# Side-chain swaps in a nanobody against a bacterial DUF1902 protein

The binder covered a patch on a bacterial DUF1902 domain-containing protein, made up of one face of a helix and the neighboring strands and loops. The patch combined nonpolar side chains, exposed backbone and a few charges. All structures and binding effects here were model predictions, and experiments might show otherwise.

Target sequence: MNEVLFIRAEWDDEANVWVATSDDVPGLATEADSMEELSAKLRIMVPELLDANGYPDGVDVPYELLARKFFVAQRNAA

Starting nanobody sequence: EVQLQASGGGLVQAGGSLRLSCAASRSIVSFDQMGWYRQAPGKQRELVASINSRGIKQYPDSVKGRFAISRDNAENTVYLQMNSLKPEDTAVYYCNTFIEGRTMFWGQGTQVTVSS

Predicted starting complex, target first:
Amino acid sequence: MNEVLFIRAEWDDEANVWVATSDDVPGLATEADSMEELSAKLRIMVPELLDANGYPDGVDVPYELLARKFFVAQRNAA
Amino acid sequence: EVQLQASGGGLVQAGGSLRLSCAASRSIVSFDQMGWYRQAPGKQRELVASINSRGIKQYPDSVKGRFAISRDNAENTVYLQMNSLKPEDTAVYYCNTFIEGRTMFWGQGTQVTVSS
């Protein structure tokens, strides 16, 4: 297990939600309308998924949520 | 509360196929995630496939391209199609579900044995 688990949050422009996945937390795939809501779901889901994958219990496991959203600045051509 | 019934295990020769079923005691439409895990003797339990409420699927590299998870909301059942089976796939397979705000619920295991 990595010392710190990394979770990626990517904005889905078609569904208008943040989608969280992770290579460090097998089975994690969830979404929420806001980062605050997503963080709240992860506080429940991450420990449950680690238990499902047989990770040692009784030890706090730090994780980092990294968010990415793509933007395009439109500009007029001269 | 939910009860999960895993079935479809058995003995199969290497290169063969098998389909596992996980039937739920209630509608699965609102389940956040459903998954298949396996555990061979002396090994750590590991994810084999998962599907969430949006249809996002995940597989470890060891089974990617060979296993396919699907859900049938009308039958309240999740399936695991296992193709190109190898002896290393031999394990007890378990299904589970994550319902919003609650701990995971696990079904009983079904044995899969792949002979060489």
């Amino acid at each position: 297990m990595n010392e710190v688990l990394f979770i990626r949050a990517e904005w889905d422009d078609e569904a208008n939600v943040w989608v969280a996945t992770s290579d460090d937390v097998p089975g994690l795939a969830t979404e929420a309308d806001s980062m605050e809501e997503l963080s709240a779901k992860l506080r429940i889901m991450v420990p449950e998924l680690l238990d499902a994958n047989g990770y040692p219990d009784g030890v706090d496991v730090p994780y980092e949520l990294l968010a990415r959203k793509f933007f395009v600045a439109q500009r007029n051509a001269a | 509360e939910v009860q999960l019934q895993a079935s479809g295990g058995g003995l199969v020769q290497a290169g063969g196929s098998l389909r596992l079923s996980c039937a739920a005691s209630r509608s699965i439409v609102s389940f956040d995630q459903m998954g298949w895990y396996r555990q061979a003797p002396g090994k750590q339990r590991e994810l084999v496939a998962s599907i969430n409420s949006r249809g996002i699927k995940q597989y470890p590299d060891s089974v990617k391209g060979r296993f396919a998870i699907s859900r049938d909301n009308a039958e309240n059942t999740v399936y695991l199609q296992m193709n190109s089976l190898k002896p290393e796939d031999t394990a007890v397979y378990y299904c589970n579900t994550f319902i919003e705000g609650r701990t995971m619920f696990w079904g009983q295991g079904t044995q899969v044995t792949v002979s060489s």

Numbering ran sequentially along each chain, without an antibody scheme. The nanobody initially engaged the target through its three variable loops (CDR1, CDR2 and CDR3) and several framework residues. Each round swapped residues in the best binder so far, called the parent, and was compared with it.

## Round 1: Ser50Asp and Ser53Gly

In CDR2, Ser50 only grazed target Gly27, and Ser53 only grazed target Glu31. The modeled complex suggested that Ser50Asp with Ser53Gly loosened binding, and the parent stayed. The variant had no reliable placement. A carboxylate near backbone carbonyls or a more flexible loop could have been responsible.

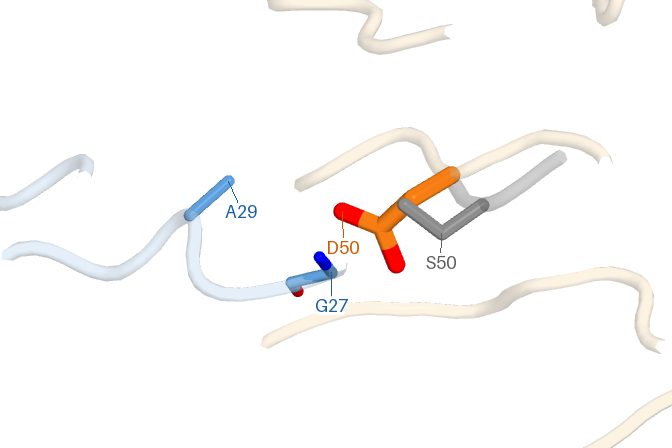
Ser50Asp beside target Gly27 and Ala29, with the old side chain gray, the new one orange and target residues blue. These views use one predicted model apiece and draw its polar contacts as dashes; only those that persist from model to model count as bonds in the text.

## Round 2: Asn52Ser and Phe98Glu

Asn52 in CDR2 lay against target Ala29 and hydrogen-bonded to its backbone, while Phe98 in CDR3 rested on Ile44, Met45 and Glu48 of the target helix. Asn52Ser with Phe98Glu gave a large predicted affinity loss and was dropped. The model could not dock it convincingly. Glu98 would have put charge on a largely nonpolar surface beside target Glu48, although this round could not separate the swaps.

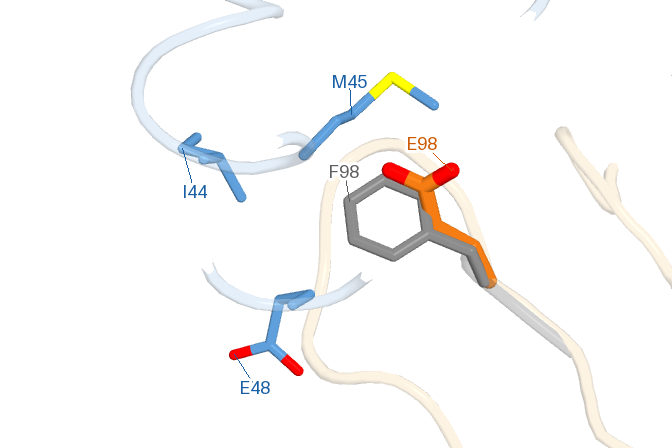
Phe98Glu, overlaid on the earlier design's pose, with target Ile44, Met45 and Glu48.

## Round 3: Asp32Gln

Asp32 in CDR1 formed a salt bridge with target Lys41 and touched Met45. Asp32Gln seemed to leave predicted affinity intact, so the parent was retained. Gln32 hydrogen-bonded to target Thr30, and framework Gln44 gained contact with target Asn53. These contacts may have offset the lost salt bridge.

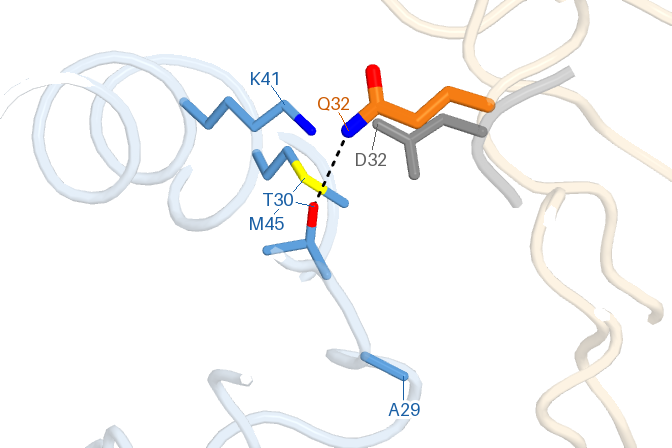
Asp32Gln among target Ala29, Thr30, Lys41 and Met45.

## Round 4: Asp32Ser

Asp32Ser replaced the same partner of target Lys41 and Met45 with a short, neutral residue. The takeaway was that predicted binding deteriorated, and Asp32 remained. No dependable pose emerged. Serine perhaps offered neither the charge of aspartate nor the reach of glutamine.

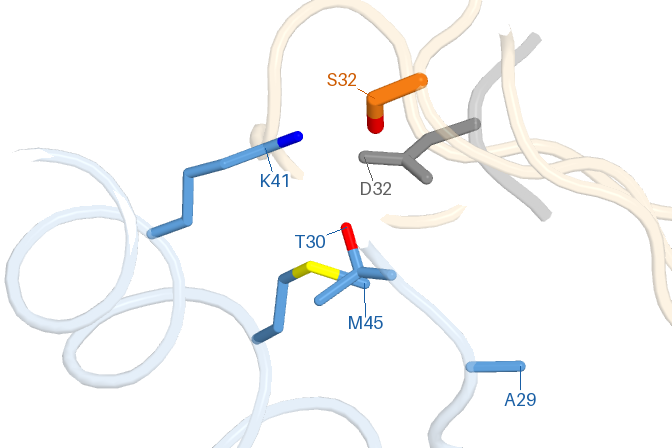
Asp32Ser near target Thr30, Lys41 and Met45.

## Round 5: Asn52Ser

Asn52Ser was now made alone, replacing the amide that bonded to the backbone of target Ala29. The modeled complex suggested much tighter binding, and the variant became the parent.

Ser52 still lay against target Ala29 and hydrogen-bonded to Glu31. Binder Ser50 now contacted and bonded to the backbone of target Gly27, and binder Gln44 bonded to that of target Gly54. Binder Gln58 lost its bonds to target Gly27 and Leu28. The smaller residue may have let CDR2 settle better against the strand. The result also pointed to Phe98Glu as the liability in round 2.

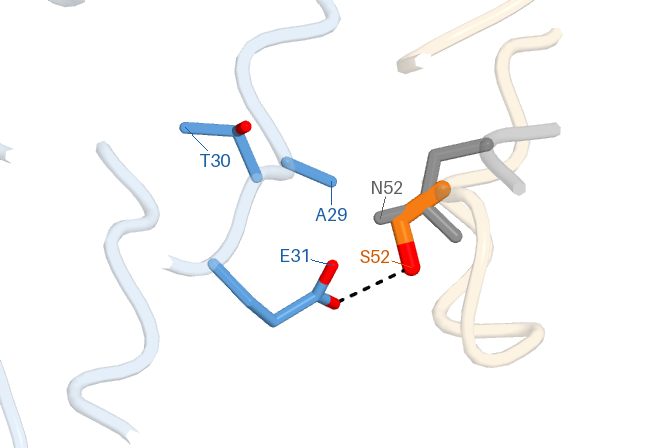
Asn52Ser beside target Ala29, Thr30 and Glu31.

## Round 6: Gln33Leu and Arg54Tyr

Gln33 in CDR1 bonded to the backbone of target Gly27 and Ala29 and touched Met45. Arg54 in CDR2 formed a salt bridge with target Asp12 and lay on Val17 and Glu31. Gln33Leu with Arg54Tyr produced a predicted affinity gain, and both were carried forward.

Leu33 nestled among target Ala29, Met45 and Leu49, while Tyr54 covered target Ala15, Val17 and Glu31. Burying nonpolar surface probably outweighed the lost polar bonds, though neither swap could be credited alone.

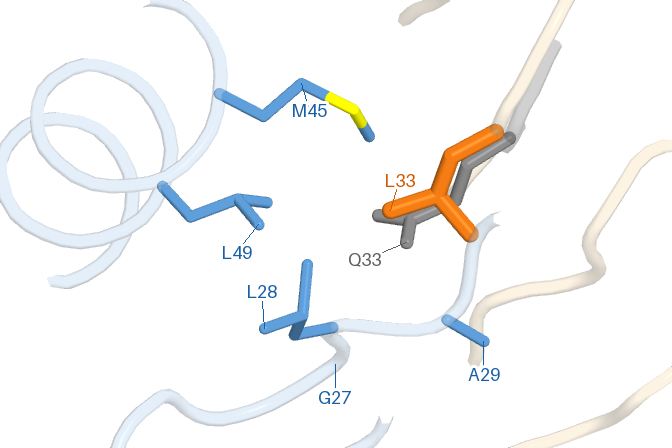
Gln33Leu with target Gly27, Ala29, Met45 and Leu49.

## Round 7: Leu33Tyr and Ser53Leu

Leu33 sat among target Ala29, Met45 and Leu49, and Ser53 now hydrogen-bonded to target Glu31. Leu33Tyr with Ser53Leu seemed to diminish predicted affinity and was not kept.

Tyr33 held target Met45 and Leu49 but lost Ala29, and Leu53 merely brushed Glu31. Target Asn53 exchanged its bond to the backbone of binder Leu47 for one to binder Tyr37. The ring's bulk, the missing serine hydroxyl or both may have been costly.

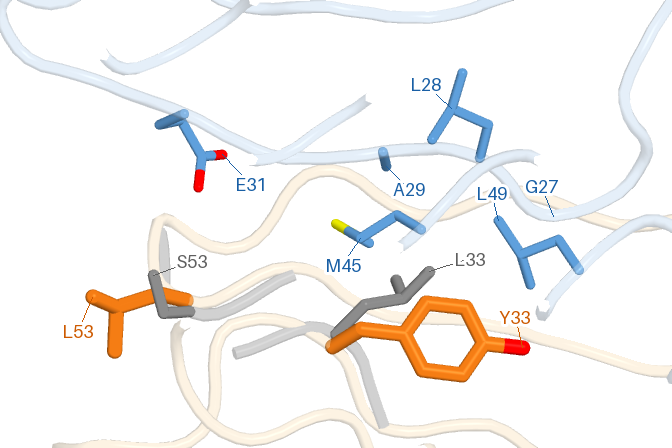
Leu33Tyr and Ser53Leu with target Ala29, Glu31, Met45 and Leu49.

## Round 8: Ser50Gly and Arg102His

Ser50 touched target Gly27 and bonded to its backbone, whereas Arg102 in CDR3 scarcely reached target Ile44. With Ser50Gly and Arg102His, predicted binding deteriorated sharply, leaving the parent in place.

Gly50 made no lasting contact, and His102 remained peripheral. Binder Tyr54 gained target Asp12 and Val19, but binder Leu33 lost target Ala29 and binder Leu47 lost its bond to target Asn53. Removal of the Ser50 hydroxyl was the likelier cause, though it was not tested alone.

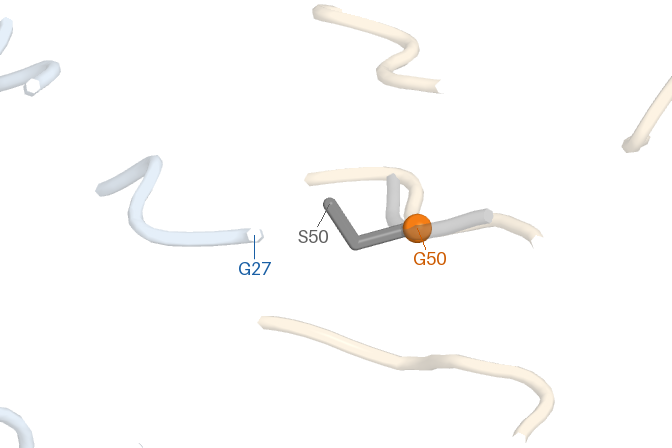
Ser50Gly next to target Gly27.

## Round 9: Ser52Asn

Ser52Asn restored the original residue where serine touched target Ala29 and bonded to Glu31. The modeled complex suggested much looser binding, so Ser52 stayed.

Asn52 made the same contacts, and binder Gln58 regained its bonds to the backbone of target Gly27 and Leu28. The contacts therefore did not explain the loss, but the preference for serine agreed with round 5.

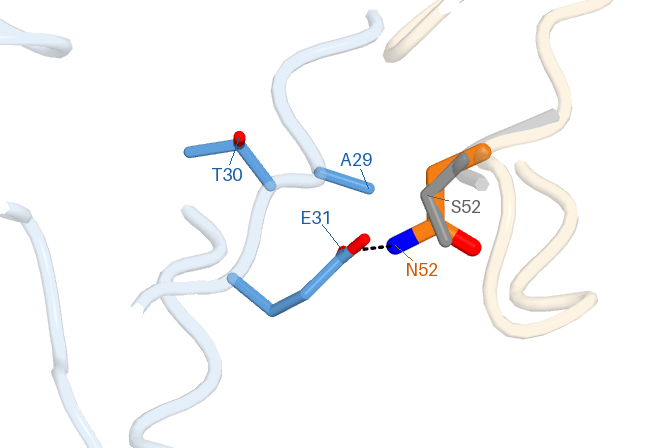
Ser52Asn beside target Ala29, Thr30 and Glu31.

## Round 10: Leu33Met and Phe98Thr

Leu33 and Phe98 both rested on target Met45 and Leu49, with Leu33 also reaching Ala29 and Phe98 reaching Glu48. Leu33Met with Phe98Thr brought a large predicted affinity loss and was discarded. The binding geometry became uncertain. A flexible methionine and a small threonine may together have covered this nonpolar patch poorly.

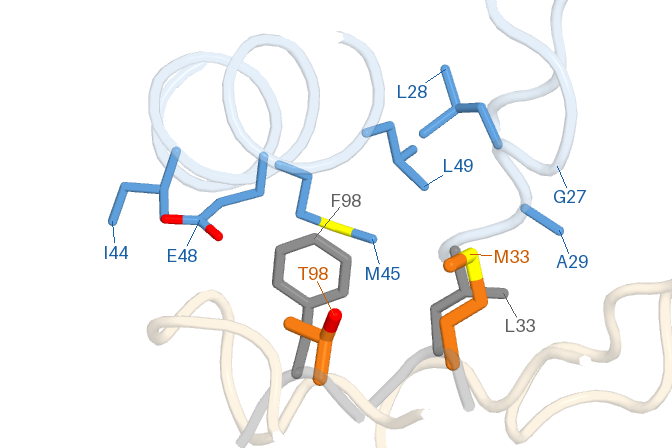
Leu33Met and Phe98Thr with target Ala29, Met45, Glu48 and Leu49.

## Round 11: Leu33Phe

Leu33Phe placed an aromatic ring where leucine met target Ala29, Met45 and Leu49. It seemed to diminish predicted affinity greatly, and Leu33 was retained.

Phe33 touched target Gly27 and Leu49 but left Ala29 and Met45. Binder Phe98 shifted from target Leu49 toward Ile44, binder Tyr54 lost target Val17, and target Asn53 again switched from binder Leu47 to Tyr37. As with tyrosine, a rigid ring appeared to fit poorly, suggesting that shape mattered as well as hydrophobicity.

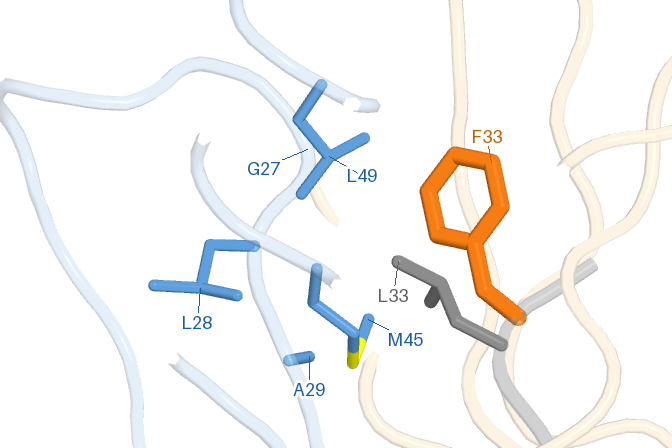
Leu33Phe among target Gly27, Ala29, Met45 and Leu49.

## Round 12: Phe98Lys and Gly101Ser

Phe98 covered target Met45, Glu48 and Leu49, while Gly101 in CDR3 made only glancing contact with target Ile44. Under Phe98Lys with Gly101Ser, predicted binding deteriorated markedly, and the parent stood. The model found no trustworthy arrangement. Lysine could in principle have paired with target Glu48, but probably could not replace the ring's broad nonpolar face. The contribution of Ser101 was unresolved.

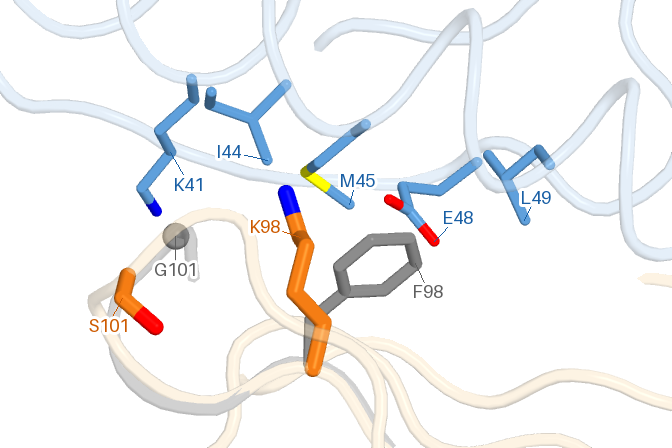
Phe98Lys and Gly101Ser, overlaid on the earlier design's pose, with target Ile44, Met45, Glu48 and Leu49.

## Round 13: Tyr54Thr and Phe98Tyr

Tyr54 lay across target Ala15, Val17 and Glu31, and Phe98 across target Met45, Glu48 and Leu49. The modeled complex suggested that Tyr54Thr with Phe98Tyr loosened binding, and neither was adopted.

Thr54 reached only target Glu31, and binder Ser53 lost its bond to that residue. Tyr98 stayed on the helix but traded target Leu49 for Ile44. Elsewhere in CDR3, Glu100 met target Lys41, and Thr103 and the Met104 backbone bonded to target Glu48. These bonds apparently did not compensate for the reduced nonpolar coverage.

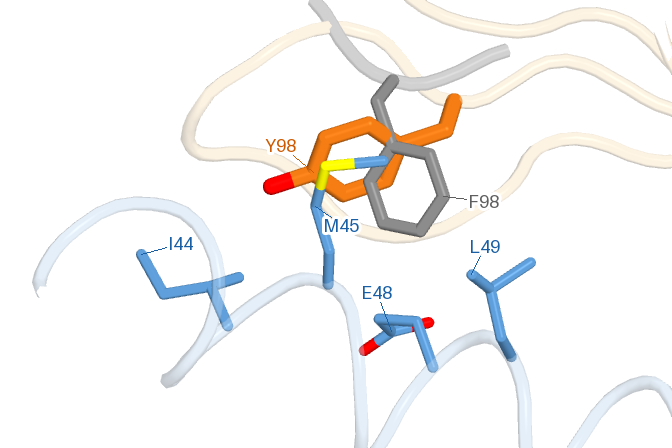
Phe98Tyr against target Ile44, Met45, Glu48 and Leu49.

## Round 14: Ser53Pro and Phe98Ile

Ser53 bonded to target Glu31, and Phe98 lay on target Met45, Glu48 and Leu49. Ser53Pro with Phe98Ile led to a large predicted affinity loss, and the parent was unchanged. No well-defined complex resulted. Proline removed a hydroxyl and may have constrained CDR2, while isoleucine offered less surface than the ring.

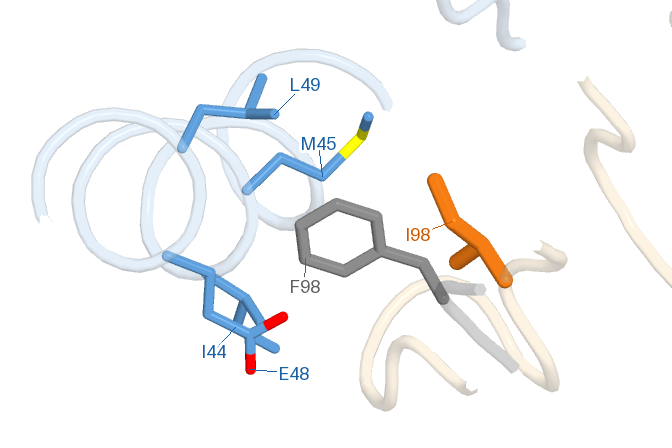
Phe98Ile near target Ile44, Met45, Glu48 and Leu49.

## Round 15: Ser52Glu and Phe98Leu

Ser52 contacted target Ala29 and Glu31, while Phe98 covered the helix at target Met45, Glu48 and Leu49. Ser52Glu with Phe98Leu seemed to diminish predicted affinity severely and was set aside. Its placement was again unreliable. Glu52 would have crowded the strand and faced the like charge of target Glu31, so the loss could not be assigned to Leu98 alone.

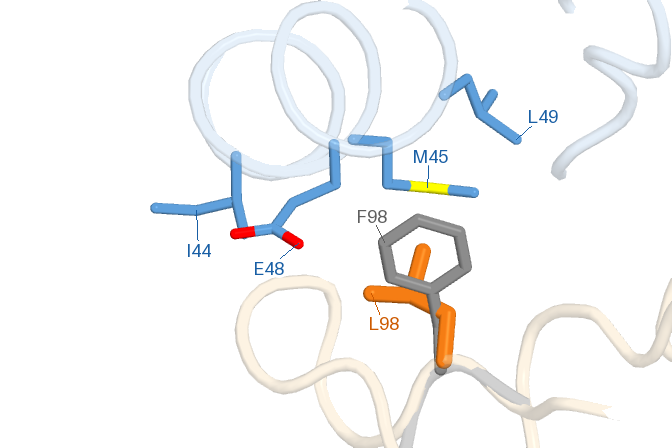
Phe98Leu, overlaid on the earlier design's pose, with target Ile44, Met45, Glu48 and Leu49.

## Round 16: Gln58Lys and Gly101Leu

Gln58 in CDR2 rested on target Gly27, and Gly101 only skimmed target Ile44. For Gln58Lys with Gly101Leu, the takeaway was that predicted binding improved, and this variant became the parent.

Lys58 kept target Gly27 and added Thr21, without forming a salt bridge. Leu101 reached target Ala40 and Lys41. The backbone of binder Met104 gained a bond to target Glu48, while its contact with Leu49 lapsed. Both swaps extended the footprint, which plausibly explained their joint gain.

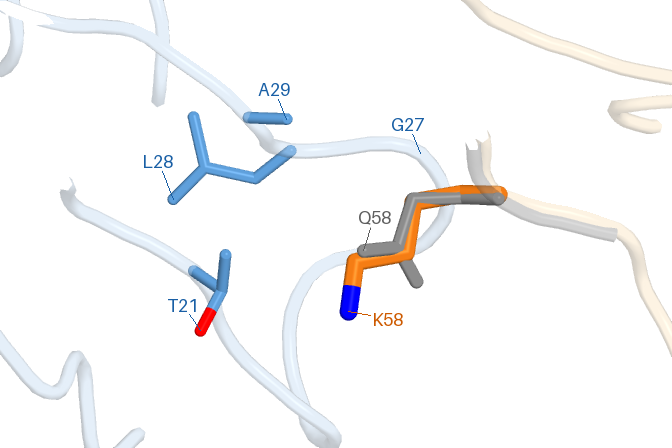
Gln58Lys beside target Thr21 and Gly27.

## Round 17: Ile56Val

Ile56 in CDR2 touched target Val19 and Ala29. The modeled complex suggested that Ile56Val left binding essentially unchanged, and the parent was kept. The shorter Val56 retained target Ala29 but lost Val19, implying that the latter contact contributed little.

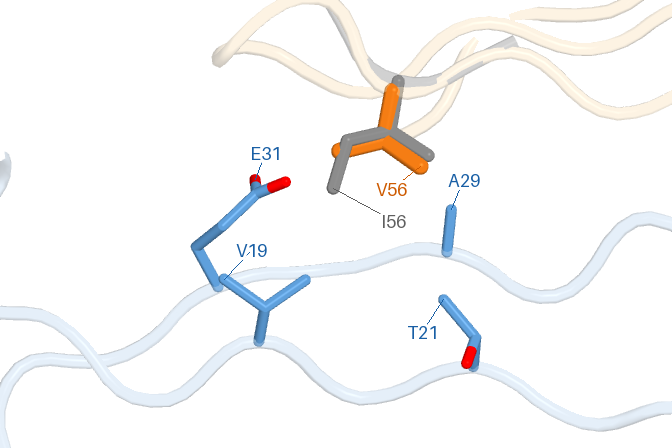
Ile56Val with target Val19 and Ala29.

## Round 18: Glu100Asp

Glu100 in CDR3 had no persistent contact with the target. Glu100Asp yielded predicted affinity parity and was not carried forward. Asp100 also stayed clear of the target, as was reasonable for a shorter side chain with the same charge.

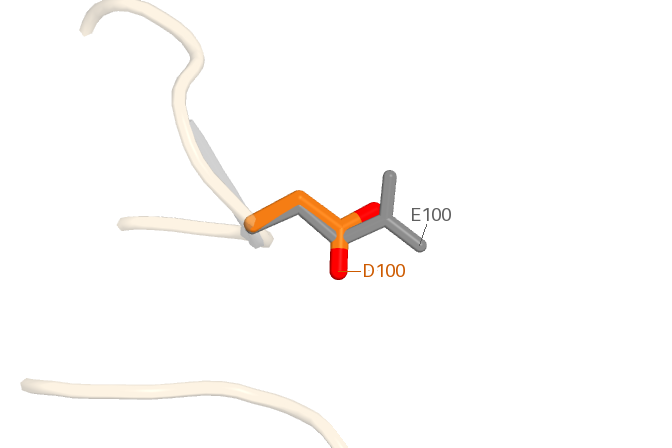
Glu100Asp, with no target residue close enough to be drawn.

## The final design

The best design came from round 16 and carried Gln33Leu, Asn52Ser, Arg54Tyr, Gln58Lys and Gly101Leu. It was predicted to bind far better than the starting nanobody, and its interface was modeled with confidence.

Final nanobody sequence: EVQLQASGGGLVQAGGSLRLSCAASRSIVSFDLMGWYRQAPGKQRELVASISSYGIKKYPDSVKGRFAISRDNAENTVYLQMNSLKPEDTAVYYCNTFIELRTMFWGQGTQVTVSS

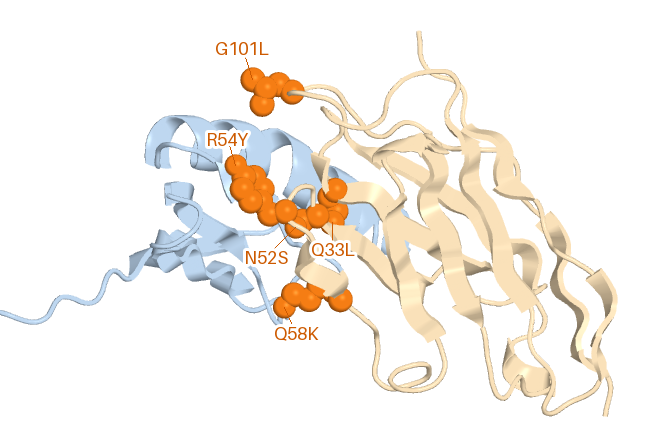
The final complex, with the target pale blue, the binder pale orange and side chains that differ from the start as orange spheres.

## What the predictions favored

On the target helix, the predictions favored nonpolar side chains of the right shape around Met45 and Leu49: leucine at binder position 33 and phenylalanine at 98. Aromatic rings at 33 fared worse. So did every variant that replaced Phe98, although each carried a second swap, and only the tyrosine variant kept a credible pose.

Along target Gly27, Ala29 and Glu31, the predictions favored small hydroxyl-bearing residues at binder positions 50, 52 and 53. Ser52 had the clearest support, having outperformed asparagine alone in both directions. Variants with acidic residues at 50 or 52, or lacking the hydroxyl at 50 or 53, were disfavored.

At the edges, binder Tyr54, Lys58 and Leu101 widened the covered surface, each as part of a paired gain. Position 32 accepted aspartate or glutamine but was predicted to bind more weakly with serine, while positions 56 and 100 tolerated conservative shortening. Binder Tyr37, Arg45, Leu47, Met104 and Trp106, never varied, completed the interface around target Ala52 and Asn53. Overall, the predictions favored close fit and nonpolar coverage over simply adding hydrogen bonds.